# Substitutions in a nanobody against an ACT domain

The target was an ACT domain-containing protein from Candidatus Avacidaminococcus intestinavium, possibly just one domain of it. The binder was a 122-residue nanobody.

Target sequence: MSDVLVVQASNEETLLPRLLRVLAQQGLKVKDLRMTISKDEQELELNIVLSTLCAEQAVRLLAKQVAVKNVVRTNRYWQDAI

Starting nanobody: QVQLVESGGGSVQPGESLRLSCQASGRIFSVLDMAWYRQAPGKQRELVARISDGGVKAYGDSAWGRFTISRDNTRNTVYLQMTSLNVEDTAVYYCNGARVGSDGRIVGDDYWGRGTQVTVSS

Numbering runs sequentially along each chain and follows no antibody scheme. The site comprised a target helix bearing E56, Q57, V59, R60, L61, A63 and K64, the loop residue V68, and strand residues V6 and K69 to N75. The nanobody met the helix with all three CDRs, while CDR2 and the adjoining framework paired with the strand.

All structures and effects on binding were computed, and none was measured. Each variant was made from, and compared with, the best design so far, called the incumbent.

## D103N

The D103N variant was predicted to leave the binder about as able to bind the target. In CDR3, D103 had packed against target Q26 and made a backbone hydrogen bond to target Q57. Asparagine kept the bond and lost the packing, suggesting that neither that packing nor the negative charge mattered much. The starting design remained the incumbent.

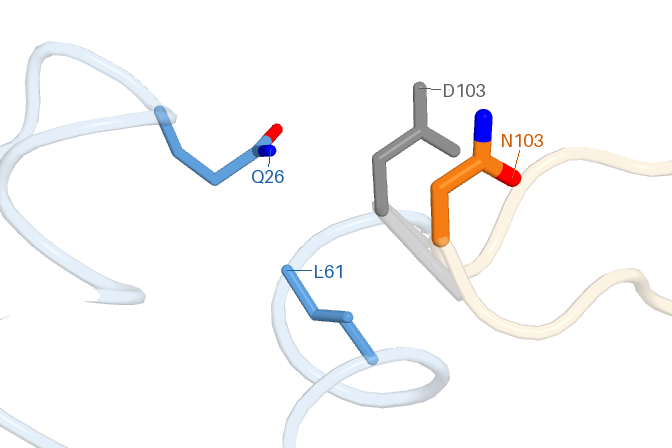
D103N near target Q26 and L61, with the old side chain gray, the new one orange and target residues blue. These views use one predicted model apiece and draw its polar contacts as dashes; the text goes by what most predictions agree on, which may be fewer bonds.

## S52T

One would expect S52T to bind more tightly than the incumbent. Serine at this CDR2 position had only grazed target A63 and K64, whereas threonine packed against both. Its extra methyl group probably filled a small gap beside the helix without sacrificing the hydroxyl. S52T was carried forward.

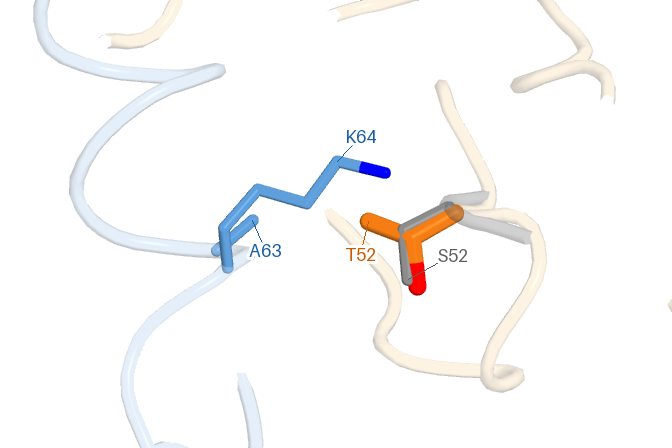
S52T beside target A63 and K64.

## G104I

In the modelling, G104I hurt binding severely. The CDR3 glycine had made a backbone hydrogen bond to target R60, and with isoleucine no reliable complex emerged. Glycine fits tight spaces and adopts backbone angles difficult for other residues, so a branched side chain may have crowded the helix or distorted the loop.

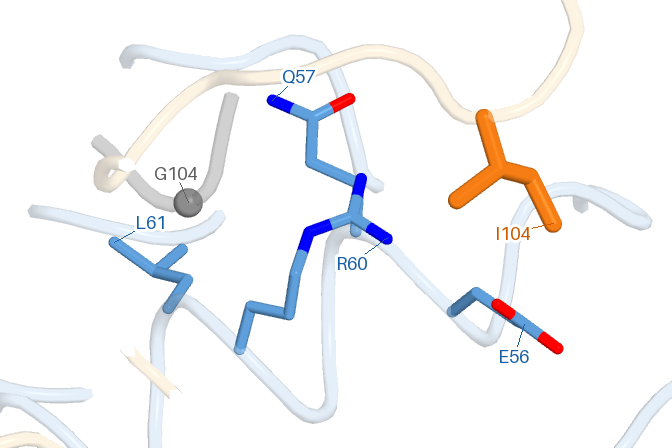
G104I laid onto the earlier pose, with target E56, Q57, R60 and L61.

## D33E

D33E was predicted to be highly unfavorable for binding. D33 in CDR1 had formed a salt bridge with target K64, but the glutamate variant could not be placed with confidence. Since the charge was unchanged, the position probably depended on aspartate's short reach as well.

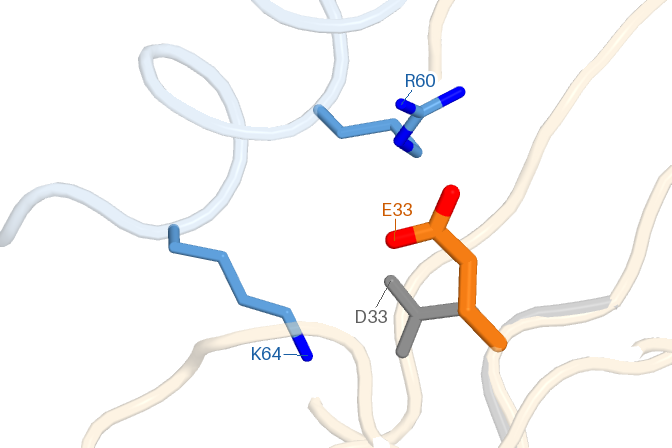
D33E laid onto the earlier pose, with target R60 and K64.

## R105I

R105I was expected to leave binding essentially unchanged. In the incumbent, this CDR3 arginine only brushed target Q26 and Q57. Isoleucine packed against Q57, but a nonpolar contact with a polar side chain apparently offered little, and the substitution was not kept.

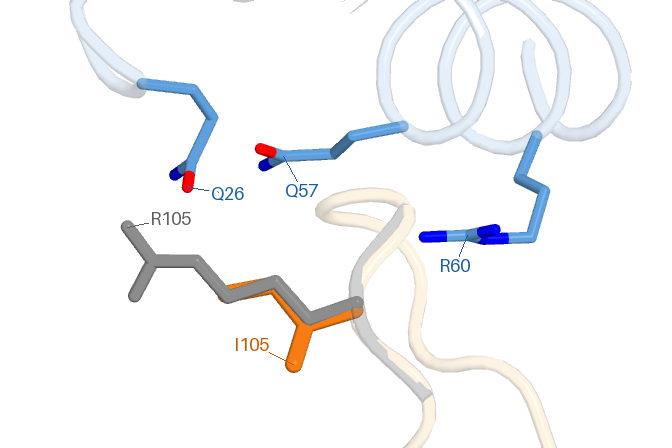
R105I near target Q26, Q57 and R60.

## V100P

One would expect V100P to bind far more weakly than the incumbent. V100 in CDR3 had rested against target R60 and K64, whose long hydrocarbon stems suit a small nonpolar partner. Proline gave no trustworthy pose. Although also small and nonpolar, it constrains the backbone and may have been unable to reproduce valine's fit.

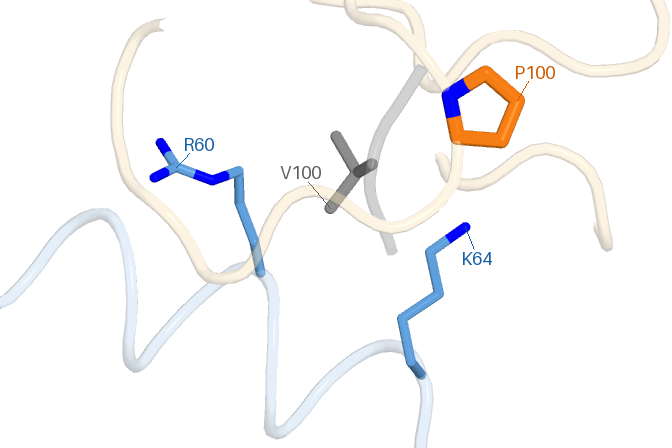
V100P laid onto the earlier pose, with target R60 and K64.

## R105T

By computation, R105T neither helped nor hurt binding appreciably. Arginine's glancing contacts with target Q26 and Q57 gave way to no consistent contact at all. This CDR3 side chain therefore seemed dispensable, and the incumbent stood.

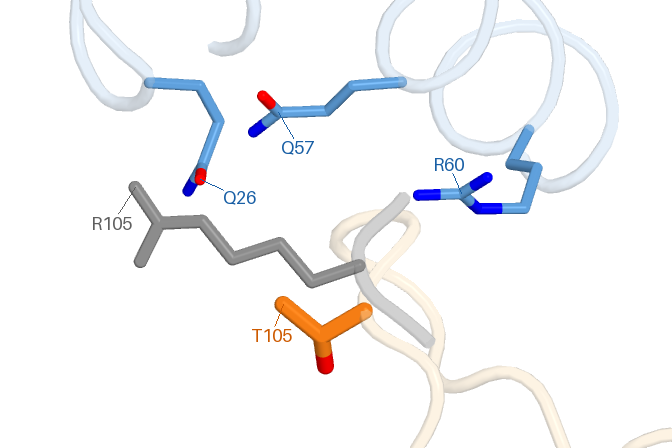
R105T near target Q26, Q57 and R60.

## G104D

G104D was modelled as strongly unfavorable. Glycine's backbone hydrogen bond to target R60 gave way to an uncertain pose. An acid beside an arginine might seem attractive, but aspartate fared like isoleucine, which pointed to space or loop geometry as the constraint.

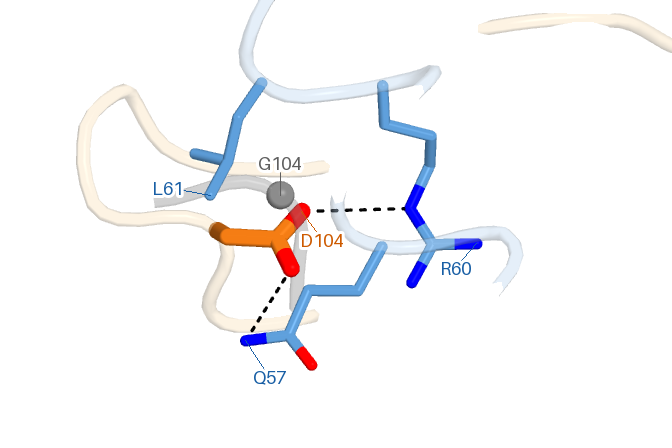
G104D with target Q57, R60 and L61.

## R105P

The R105P variant was predicted to leave the binder less able to bind. Proline lost arginine's faint contacts with target Q26 and Q57, as threonine had done harmlessly. Here, however, binder D103 also lost its backbone hydrogen bond to target Q57. Proline probably reshaped CDR3, showing how a position with an expendable side chain can still matter through its backbone.

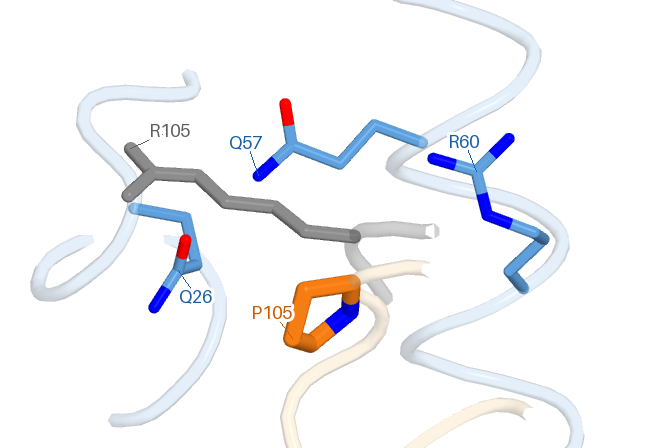
R105P near target Q26, Q57 and R60.

## K57Y

One would expect K57Y to bind more weakly than the incumbent. Both lysine and tyrosine at this CDR2 position made a backbone-to-backbone hydrogen bond with target V71. The contacts thus did not explain the decline, although a bulky ring may have suited the strand edge poorly.

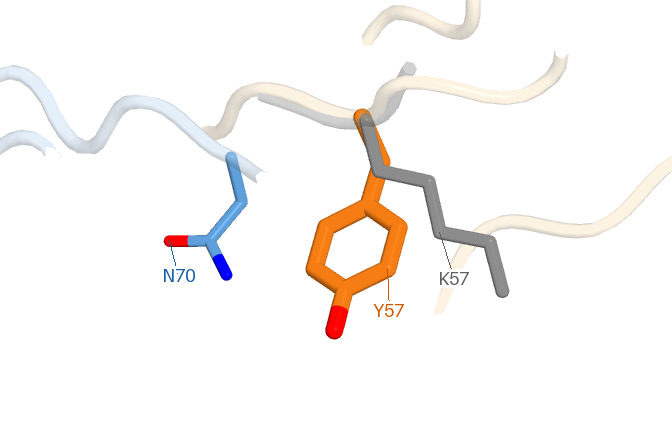
K57Y beside target N70.

## V100K

In the modelling, V100K hurt binding badly. Valine's packing against target R60 and K64 was replaced by no dependable pose. Lysine would bring a long, positive side chain up against two others. Together with proline, it suggested that this CDR3 position needed a compact, uncharged residue with an ordinary backbone.

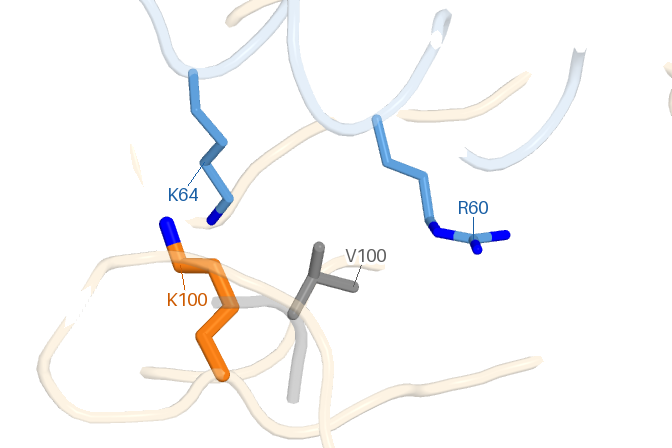
V100K laid onto the earlier pose, with target R60 and K64.

## A58M

A58M was predicted to be favorable for binding. The CDR2 alanine had packed against target V71 on the strand, whereas methionine reached V59, R60 and A63 on the helix. Binder K57 also gained a backbone-to-backbone hydrogen bond with target K69, while binder T52 lost its packing against A63 and K64. The flexible, nonpolar side chain probably filled space beside the helix well enough to outweigh that loss. A58M joined S52T in the incumbent.

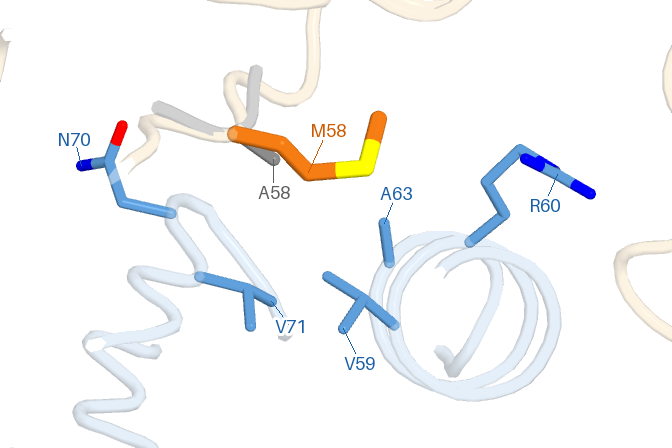
A58M among target V59, R60, A63, N70 and V71.

## V56D

The V56D variant was expected to leave the binder far less able to bind. V56 in CDR2 had nestled against target A63, V68 and K69, where the helix leads into the strand. With aspartate, no convincing complex was found. Burying a charge in this largely nonpolar patch would probably cost more than the nearby lysine could repay.

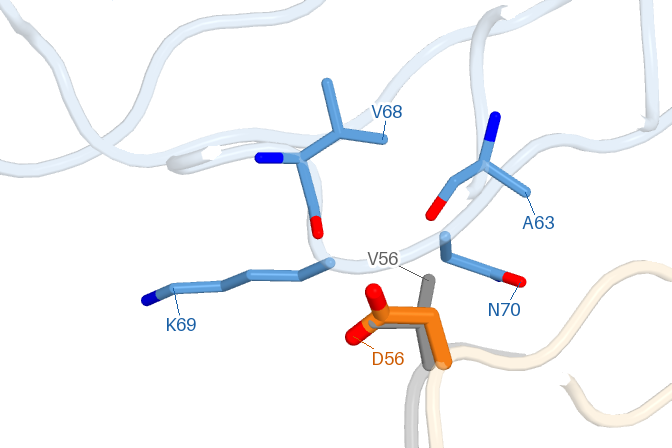
V56D with target A63, V68, K69 and N70.

## R105T in the M58 background

One would expect R105T to bind about as tightly as the incumbent, which now carried M58. Here the arginine packed against target Q57, and threonine made only slight contact with it. Losing that packing again appeared to cost little, and R105 was retained.

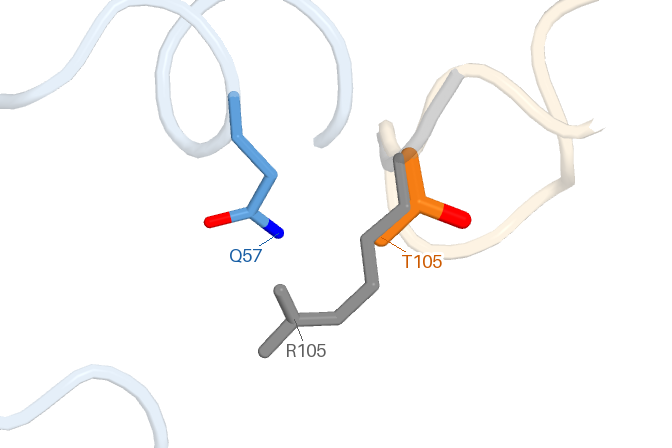
R105T beside target Q57.

## D33Y

By computation, D33Y hurt binding greatly. Tyrosine removed the charge behind the CDR1 salt bridge to target K64, and the pose became unreliable. Both replacements tried here were larger than aspartate, consistent with a need for a short acidic side chain.

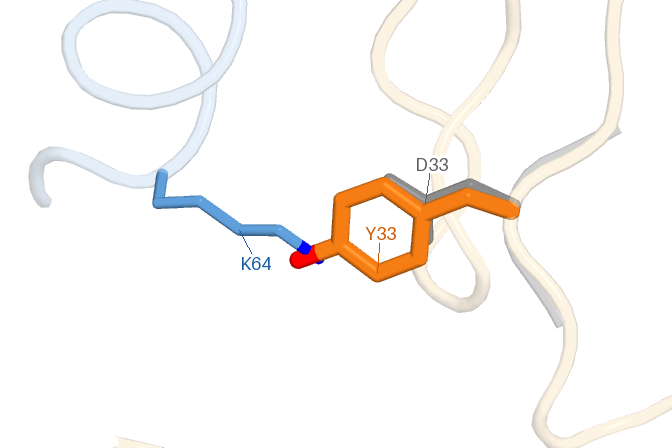
D33Y laid onto the earlier pose, with target K64.

## K57T

K57T was modelled as favorable. Threonine preserved lysine's backbone-to-backbone hydrogen bonds with target K69 and V71 and added a hydrogen bond to target N70. Binder Y59 also gained packing against N70. Threonine favors strand conformations and holds its hydroxyl close to the backbone, which may explain why it suited this CDR2 position better than lysine or tyrosine. K57T was carried forward.

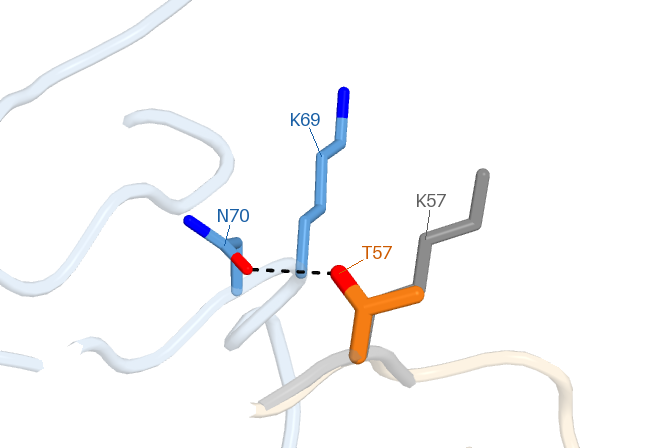
K57T beside target K69 and N70.

## G104A

The G104A variant was predicted to leave the binder much less able to bind. Alanine packed against target R60 and L61 in place of glycine's backbone hydrogen bond to R60, and the surrounding contacts shifted. Binder D33 and D53 both lost their salt bridges to target K64, and binder V100 lost its packing against R60. New salt bridges, from binder D33 to target R60 and from binder R50 to target E56, evidently did not compensate. Even one methyl group seemed enough to disturb the fit against the helix.

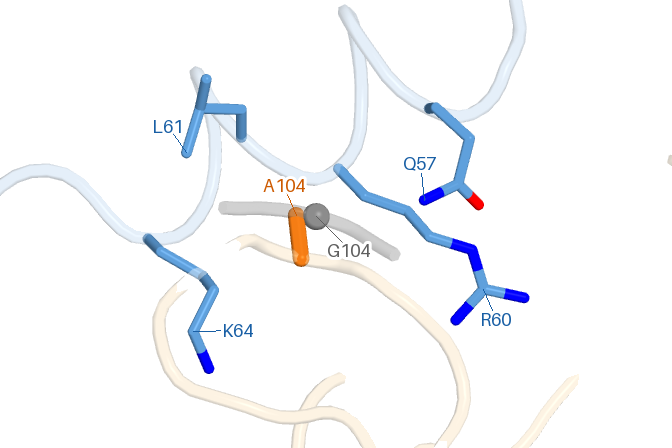
G104A with target Q57, R60, L61 and K64.

## G104R

One would expect G104R to bind far more weakly than the incumbent. Where glycine's backbone had bonded to target R60, arginine produced no credible pose. Repulsion from R60 may have contributed, but small, branched, acidic and basic replacements had all fared badly, so the likelier cause was having a side chain at all.

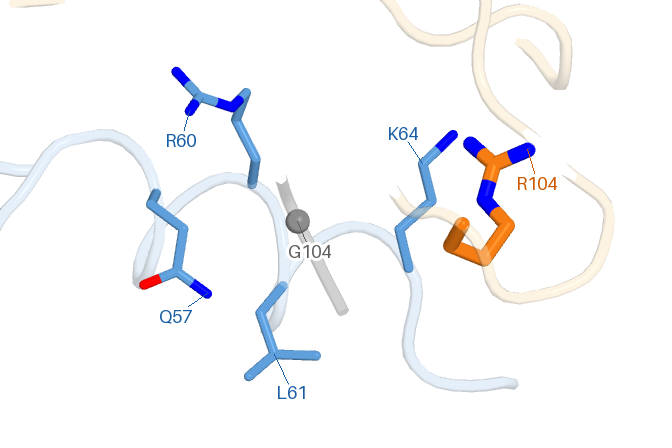
G104R laid onto the earlier pose, with target Q57, R60, L61 and K64.

## The final design

The best design carried S52T/K57T/A58M, all in CDR2. It was predicted to bind far better than the starting nanobody, and its interface was modelled with confidence.

Final nanobody: QVQLVESGGGSVQPGESLRLSCQASGRIFSVLDMAWYRQAPGKQRELVARITDGGVTMYGDSAWGRFTISRDNTRNTVYLQMTSLNVEDTAVYYCNGARVGSDGRIVGDDYWGRGTQVTVSS

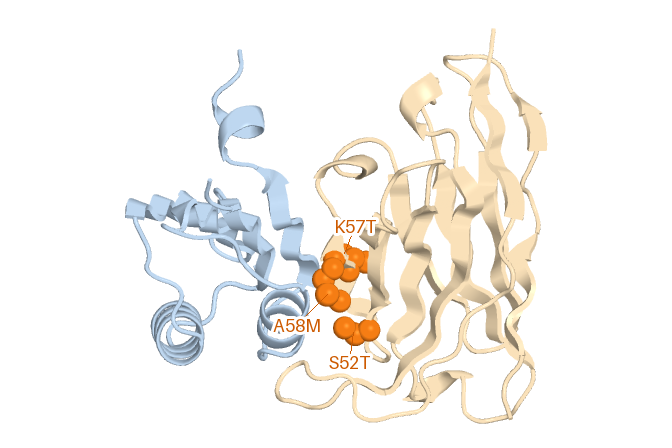
The final complex, with the target pale blue, the binder pale orange and the side chains that differ from the start as orange spheres.

## What this target wants

Along the target helix, the predictions favored a close fit around R60 and K64. The binder needed short, acidic D33 to pair with K64, compact, nonpolar V100 against both residues, and glycine at 104. Binder D53, I106 and Y37 also contacted the helix, although they were never varied.

Along the target strand, the predictions favored backbone pairing through binder positions 57, 59 and 61, with threonine at 57 to reach target N70. Between strand and helix, they favored nonpolar V56 and the longer methionine at 58. Threonine at 52 was also preferred, though its packing did not persist once M58 was present.

Binder position 103 tolerated asparagine, and 105 tolerated isoleucine or threonine, without predicted gain. The changes to avoid were any side chain at 104, a larger residue at 33, proline at 100 or 105, tyrosine at 57, and charge at the nonpolar contacts made by 56 and 100.